# Reshaping a nanobody against an HNH nuclease domain-containing protein

The target is an HNH nuclease domain-containing protein: MSNDLRSVSIEWKEHPVFTNYLIQNGGLVKNKKTGKILKTRYDKGGRERVNLSQNGLYKTVYVYRLVAETYIPNPNNYNTVHHLDHDKTNNAWYNLEWCDFSTNLLYEKKGLS

The starting nanobody, numbered sequentially like the target: QVQLQESGGGLVQAGGSLKLSCTASGLLSSLVSMGWFRQIARKKREFVASIFLPNGRINYLDSVKGRFIISRDDAKNTLYLQMNSLKPEDTAVYYCAARGVRRVGGLYYYIDYWGQGTQVTVSS

In silico complex, binder last:
């Protein structure tokens, strides 16, 4: 068995709320107008954060949440995003799932993200 | 579609070993992970081990770590679970599981697949 998803083409898509930004399916964030890739910082837990602006207001947001909000359906309106490989630095779409802690049996032992 | 077929279950004495196999067929290029779950009688199905296919990262249930080894043979599309130092509390129906993905409307949807299960019984 093999997984061709590791060779998935790079894709950019406008964030549904921060519409001045394009989100790469692998975790880069770009200012739509200038084309500049935004710098990020890691928190103490290893999660990558970025500062975005919307209507003149600045907000620090997690990159993995931007990717999930852009690419992963959330029909049940879950508030938590789980890293499937348990590497909190891996923001790629294939590594992210909306969940609550009680419902993800495939990741139950490691689903504390 | 993906189909999963387990084999290799059976009766074994405590301290013994058993190797489970899971052969996968169908749209395998869509899979992001594979793993093993088990259902002990009158309990909820519990996670045992997994491989995350894009980077090969492996995770184990703490109570089996060091005793069970998950592995794969990509040429045969087969996932394995080598179970060593088996204990009576390892008695369960073992299920192969896989997570696939579909792209619809610019979004990535997950689909979970399950095998039919194979019985493992560990006698004292």
């Amino acid at each position: 068995m093999s997984n061709d998803l590791r060779s998935v083409s790079i894709e950019w898509k406008e964030h549904p709320v921060f519409t001045n930004y394009l989100i790469q399916n692998g975790g880069l964030v770009k200012n739509k107008k200038t084309g500049k890739i935004l710098k990020t910082r890691y928190d103490k837990g290893g999660r990558e954060r970025v500062n975005l602006s919307q209507n003149g207001l600045y907000k620090t947001v997690y990159v993995y949440r931007l990717v999930a909000e852009t690419y992963i359906p959330n029909p049940n309106n879950y508030n938590t995003v789980h890293h499937l490989d348990h590497d909190k630095t891996n923001n790629a779409w294939y590594n992210l799932e909306w969940c609550d802690f009680s419902t993800n049996l495939l990741y139950e032992k490691k689903g504390l993200s | 579609q993906v189909q999963l077929q387990e084999s290799g279950g059976g009766l074994v004495q405590a301290g013994g070993s058993l190797k489970l196999s899971c052969t996968a067929s169908g749209l395998l290029s869509s899979l992001v992970s594979m793993g093993w779950f088990r259902q002990i009688a009158r309990k909820k199905r519990e996670f045992v081990a997994s491989i995350f296919l894009p980077n090969g990262r492996i995770n184990y249930l703490d109570s089996v770590k060091g005793r069970f080894i998950i592995s794969r043979d990509d040429a045969k599309n087969t996932l394995y679970l080598q179970m060593n130092s088996l204990k009576p509390e390892d008695t369960a129906v073992y299920y192969c599981a896989a997570r696939g993905v579909r792209r619809v409307g610019g979004l990535y949807y997950y689909i979970d697949y399950w095998g039919q299960g194979t019985q493992v019984t560990v006698s004292s």

All structures and binding outcomes here are computed, not measured.

## Trial 1

The Arg103Asn and Tyr110Asp form is predicted to perform far worse than the starting design, and it has no dependable pose. In the original CDR3, Arg103 forms a salt bridge with the target's Glu11, while Tyr110 rests against target Leu84, Leu96 and Glu97 and hydrogen-bonds to nearby backbone. Asparagine lacks arginine's charge, and aspartate may be repelled by Glu97.

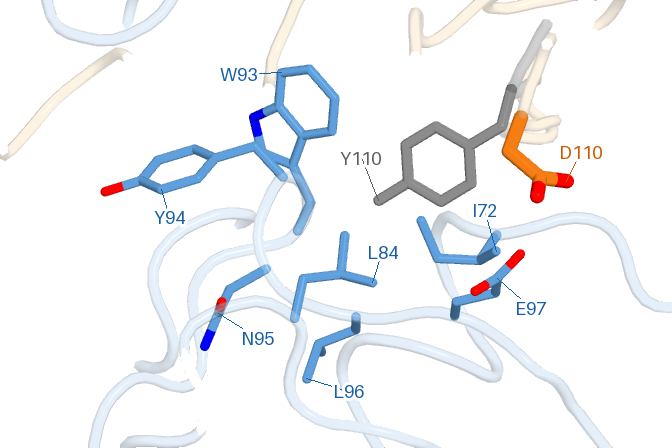
Tyr110Asp overlaid on the earlier pose near target Leu84, Leu96 and Glu97, with the old side chain gray, the new one orange and target residues blue. Each close-up shows one of several predicted models, with close polar atoms joined by dashes; only those that persist from model to model count as bonds in the text.

## Trial 2

Arg103Met with Tyr108Leu leaves the nanobody a far weaker binder in the model, with no settled placement. CDR3's Tyr108 hydrogen-bonds to the target's Glu11 and lies against its Tyr71, Ile72 and Trp93. Neither replacement offers a good partner for Glu11, which may explain the drop.

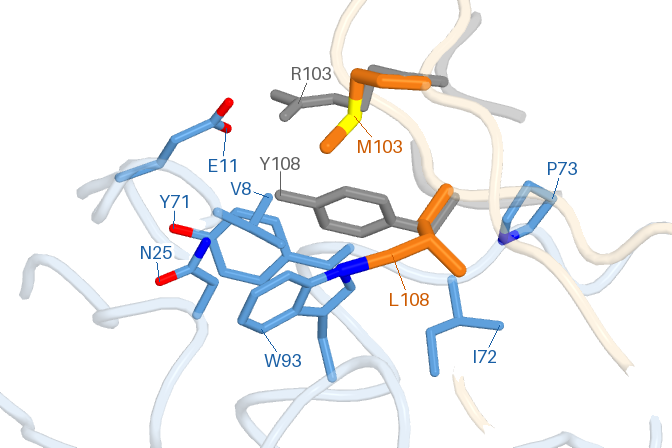
Tyr108Leu and Arg103Met near target Glu11, Tyr71 and Trp93.

## Trial 3

For predicted binding, Ser30Ile with Met34Lys is beneficial, and this variant becomes the running best. In CDR1, Ser30 has no lasting contact, whereas isoleucine nestles against the target's Asn3, Leu5 and Val8. Position 34 lets go of target Met1, as do framework residues Asp74 and Leu79. The new hydrophobic packing plausibly outweighs those losses, though neither change is tested alone.

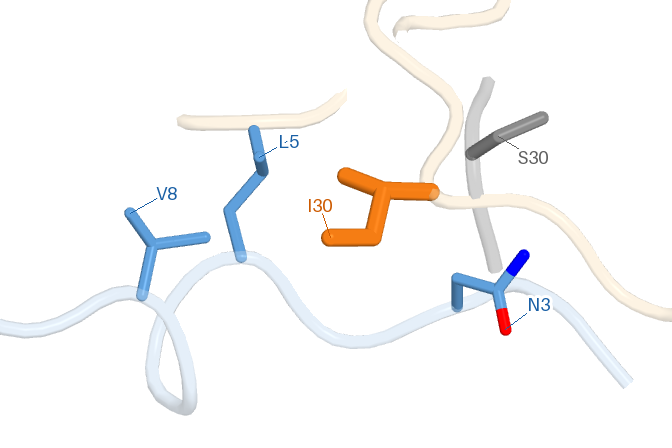
Ser30Ile beside target Asn3, Leu5 and Val8.

## Trial 4

The Lys34Met and Tyr109Ser form is predicted to perform worse than the running best. The restored methionine only grazes target Met1. In CDR3, Tyr109 lies against target Pro73, which serine scarcely reaches. Aromatic rings stack well on proline, so that loss is a likely cost.

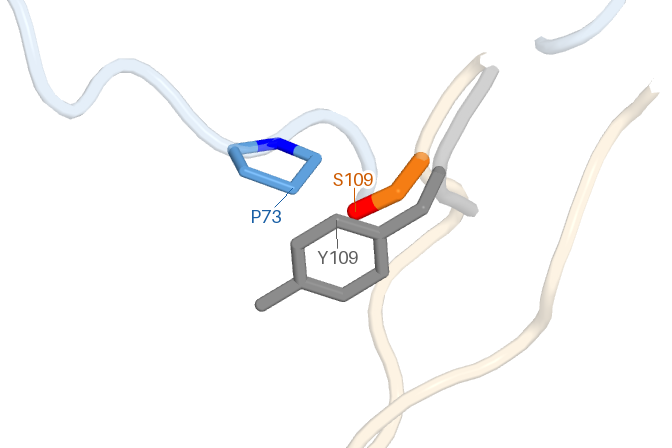
Tyr109Ser beside target Pro73.

## Trial 5

Together, Ile30Val, Arg99Tyr and Leu107Tyr give a much weaker predicted binder whose position is unresolved. Valine shortens the side chain facing target Leu5 and Val8. In CDR3, Tyr99 cannot keep arginine's salt bridge to target Glu97, and Tyr107 brings extra bulk toward target Tyr71 and Pro73. Any of these could contribute.

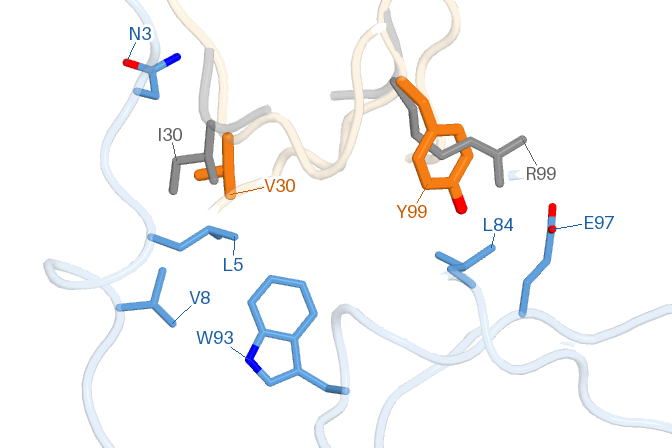
Arg99Tyr and Ile30Val overlaid on the earlier pose near target Glu97, Leu5 and Val8.

## Trial 6

For modelled binding, Lys34Met with Tyr110His is harmful. The nanobody regains contact with target Met1, but its Ile30 slips off target Leu5. His110 stays against target Glu97 without tyrosine's hydrogen bonds to the backbone of Trp93, Tyr94 and Leu96. These losses may matter more than the recovered contact.

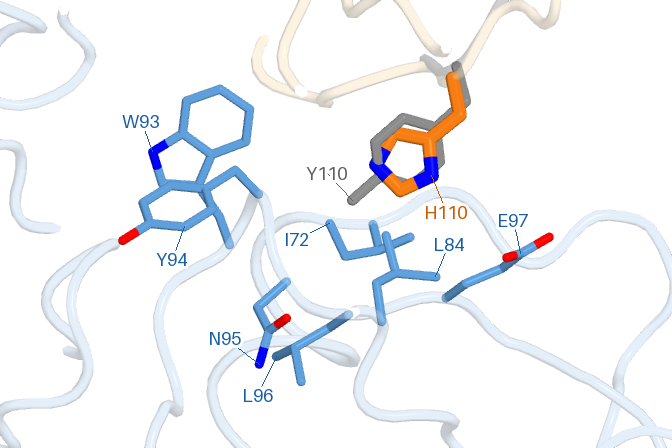
Tyr110His near target Trp93, Tyr94, Leu96 and Glu97.

## Trial 7

The Ile30Leu and Tyr108Trp form is expected to fare far worse than the running best, and the model cannot place it reliably. In the running best, Tyr108 hydrogen-bonds to the target's Glu11 and Asn25. Tryptophan is larger and lacks the hydroxyl, so aromatic character may not be enough. Leucine also alters the shape presented to target Leu5 and Val8.

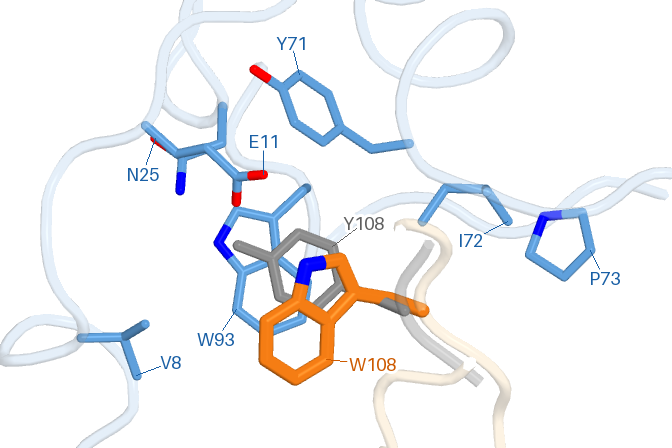
Tyr108Trp near target Glu11, Asn25, Tyr71 and Trp93.

## Trial 8

Ser29Asn, Leu107Phe and Tyr108Trp leave a far weaker predicted binder with no clear docking position. CDR1's Ser29 reaches target Asn3 through a backbone hydrogen bond, which asparagine could in principle keep. The likelier trouble is enlarging neighboring CDR3 side chains that both sit against target Tyr71.

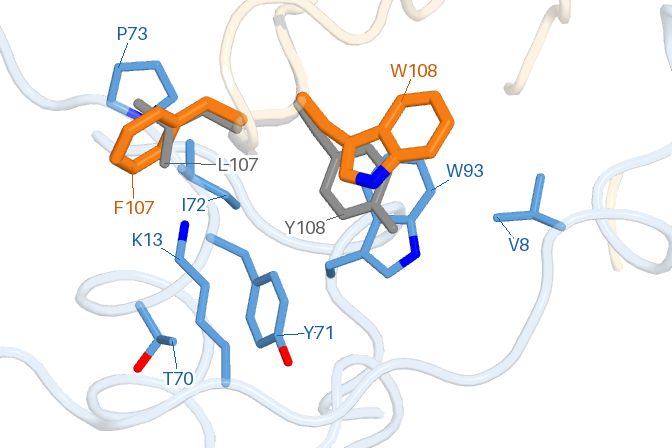
Tyr108Trp and Leu107Phe near target Tyr71, Pro73 and Trp93.

## Trial 9

For predicted binding, Leu28Ile with Phe52Arg is very harmful, and no trustworthy pose emerges. CDR1's Leu28 merely brushes the target, but CDR2's Phe52 sits among target Leu84, Asp85, Tyr94 and Asn95. Arginine might seem a match for Asp85, yet this spot probably suits a flat, nonpolar ring better.

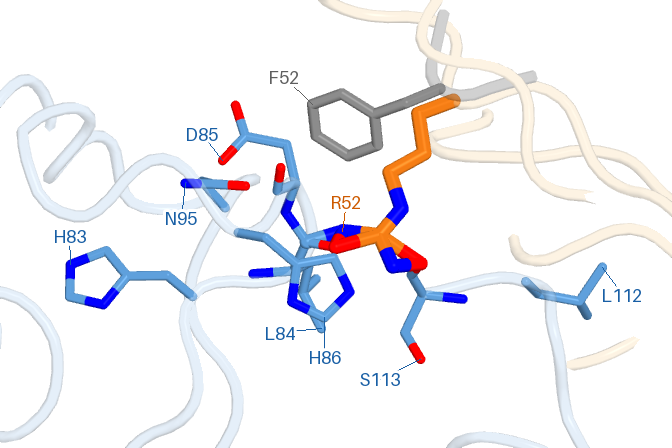
Phe52Arg near target Leu84, Asp85 and Asn95.

## Trial 10

The Ile30Gln, Ser50Thr and Phe52Glu form falls far below the running best in the prediction, without a settled pose. CDR2's Ser50 has no regular contact to lose. The other changes make hydrophobic contact residues polar, and Glu52 would bring negative charge close to target Asp85, both plausible penalties.

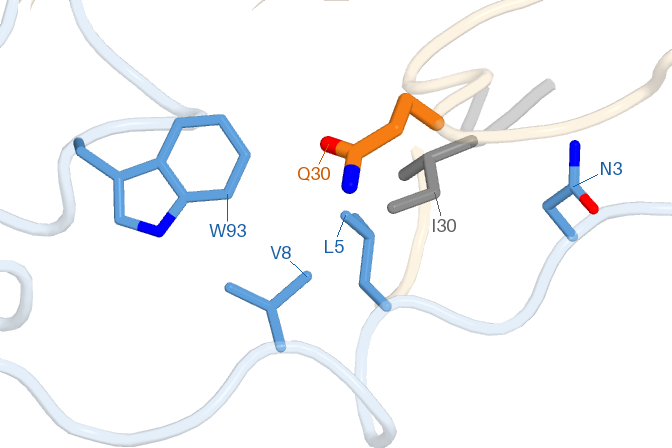
Ile30Gln overlaid on the earlier pose near target Leu5, Val8 and Trp93.

## Trial 11

Tyr108Leu with Tyr110Leu makes a much weaker binder in the model, which finds no convincing arrangement. Both tyrosines combine packing with hydrogen bonds, Tyr108 to target Glu11 and Asn25, and Tyr110 to the target backbone around Trp93. Leucine supplies neither a ring nor a polar group, so hydrophobicity alone seems insufficient for this pair.

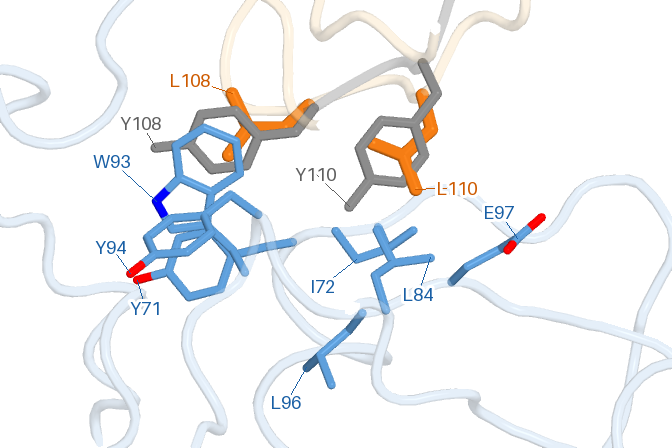
Tyr108Leu and Tyr110Leu near target Tyr71, Trp93 and Leu96.

## Trial 12

For computed binding, Arg57Ser with Leu107Glu is very harmful. CDR2's Arg57 lies along target Asp85 and hydrogen-bonds to its backbone, while the shorter serine loses touch. Glu107 still meets target Tyr71 and Pro73, but puts a charge against largely nonpolar rings. Keeping a contact need not mean keeping its value.

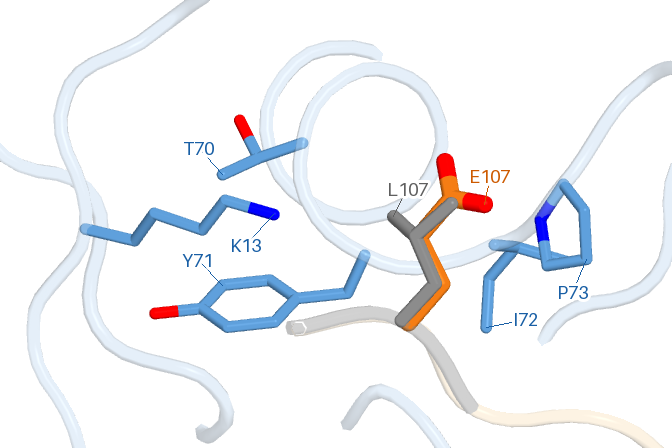
Leu107Glu beside target Tyr71 and Pro73.

## Trial 13

The Leu53Tyr, Tyr110His and Asp112Ile form is predicted to outperform the running best, and all three changes carry forward. Nanobody positions 53 in CDR2 and 112 in CDR3 make no lasting target contact before or after. This time His110 hydrogen-bonds to the backbone of target Trp93 and Leu96 and leans on Tyr94, while the nanobody's Arg99 gains contact with target Leu84.

The contacts do not clearly explain the gain. Histidine also appeared in the weaker variant of trial 6, so its value may depend on the accompanying changes.

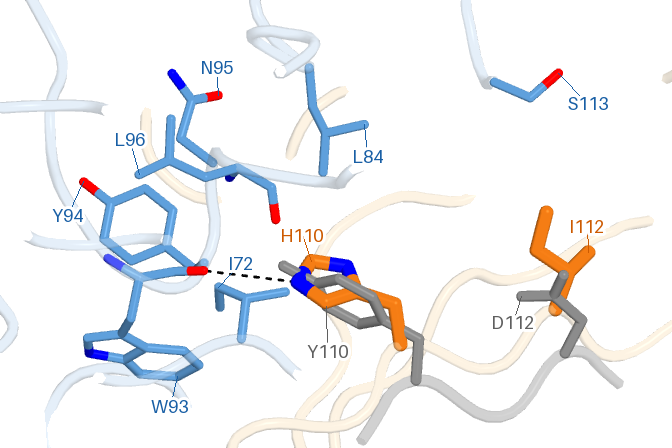
Tyr110His and Asp112Ile, with target Trp93, Tyr94, Leu96 and Ser113.

## Trial 14

Ser33Arg with Ala97Ile leaves a far weaker predicted binder. Ser33 in CDR1 and Ala97 in CDR3 both just skim target Leu112. Arg33 forms a salt bridge with target Asp87 and a hydrogen bond with Thr89, while Ile97 makes no lasting contact. However, the pose shifts and the nanobody's Arg57 loses its bond to target Asp85. The new interactions apparently fail to repay that disturbance.

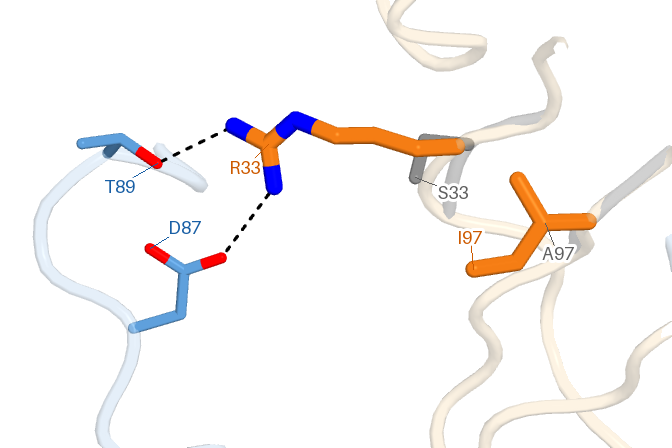
Ser33Arg and Ala97Ile with target Asp87 and Thr89, the old binder overlaid on the new pose.

## Trial 15

For predicted binding, combining Arg57Leu, Arg99Met and Leu107Met is very harmful, leaving the placement uncertain. The uncharged replacements cannot reproduce Arg57's hydrogen bond to target Asp85 or Arg99's salt bridge to target Glu97. That seems more consequential than the mild swap beside target Pro73, though the effects cannot be separated.

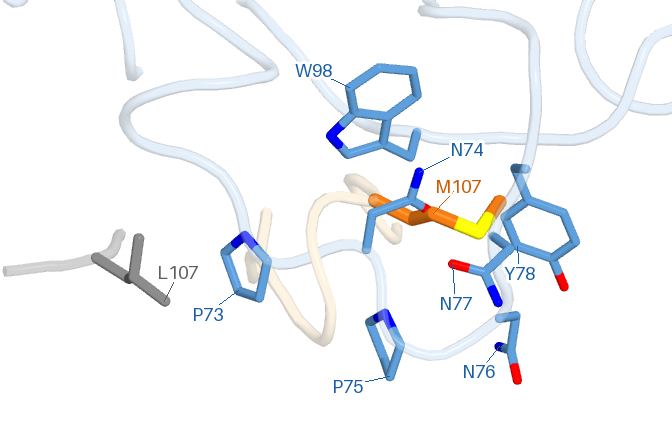
Leu107Met overlaid on the earlier pose near target Pro73, Pro75 and Trp98.

## Trial 16

The Leu27Pro, Ser29Ala and Tyr108Asp form is predicted to perform far worse than the running best and lacks a credible pose. CDR1's Leu27 rests on target Asn3, which Ser29 only brushes, and proline may distort this loop. Asp108 removes the ring lying against target Val8, Tyr71 and Trp93 and probably repels Glu11.

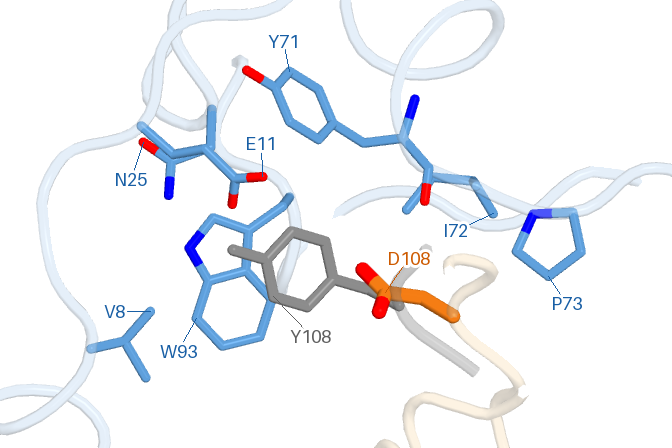
Tyr108Asp overlaid on the earlier pose near target Glu11, Tyr71 and Trp93.

## Trial 17

Lys34Met with Ile111Thr makes a stronger predicted binder, and both changes are kept. Nanobody position 34 only grazes target Leu112 with either side chain, and CDR3 position 111 stays out of steady contact. These contacts leave the gain unexplained. Lys34Met also featured in weaker variants, so it cannot simply take the credit.

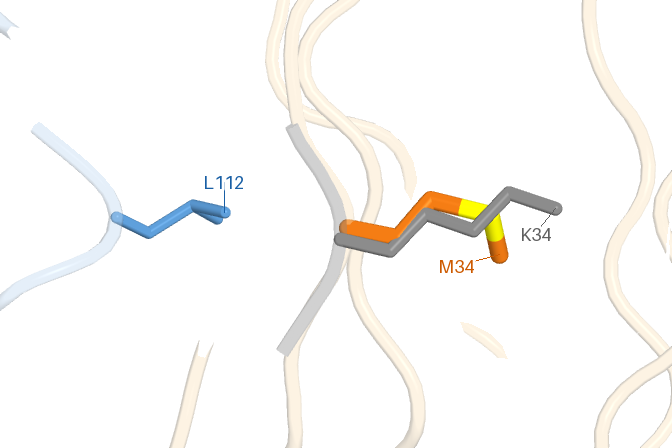
Lys34Met beside target Leu112.

## The resulting design

The best design overall comes from trial 17: QVQLQESGGGLVQAGGSLKLSCTASGLLSILVSMGWFRQIARKKREFVASIFYPNGRINYLDSVKGRFIISRDDAKNTLYLQMNSLKPEDTAVYYCAARGVRRVGGLYYHTIYWGQGTQVTVSS

It carries Ser30Ile, Leu53Tyr, Tyr110His, Ile111Thr and Asp112Ile, with Met34 restored. It is predicted to bind far better than the starting nanobody, with moderate confidence in the modelled interface.

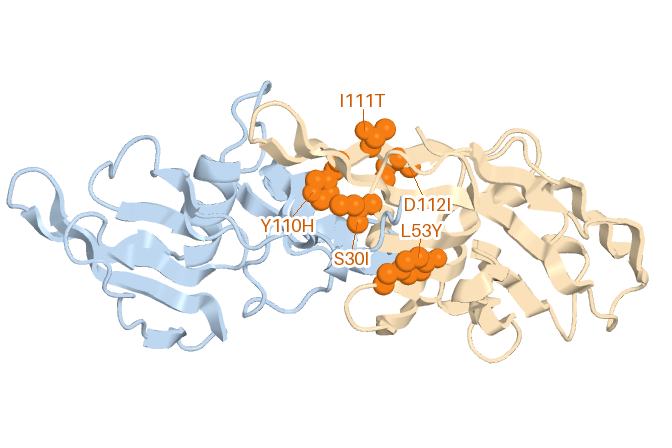
The final complex, with the target pale blue, the binder pale orange and side chains that differ from the start as orange spheres.

## What this target wants

Every trial combines changes, so individual preferences remain inferences. The predictions favor a CDR3 with tyrosine at 108, hydrogen-bonding to target Glu11 and Asn25 while packing against Tyr71 and Trp93. Nanobody arginines at 99 and 103 complement target Glu97 and Glu11, and Leu107 and Tyr109 cover target Pro73. Position 110 appears to suit a polar ring, tyrosine or in some settings histidine, that can reach the target's Trp93 backbone.

Outside CDR3, the predictions favor isoleucine at 30 against target Leu5 and Val8, and phenylalanine at 52 against target Leu84 and Tyr94. In the final model, nanobody Phe37, Phe47 and Ser50 also meet the target's tail at Gly111 and Leu112, although the two phenylalanines are never varied.

The predictions argue against replacing Tyr108, putting charge at 52 or 107, placing aspartate at 108 or 110, removing the arginines that meet the target's glutamates, or enlarging positions 33 and 97 together.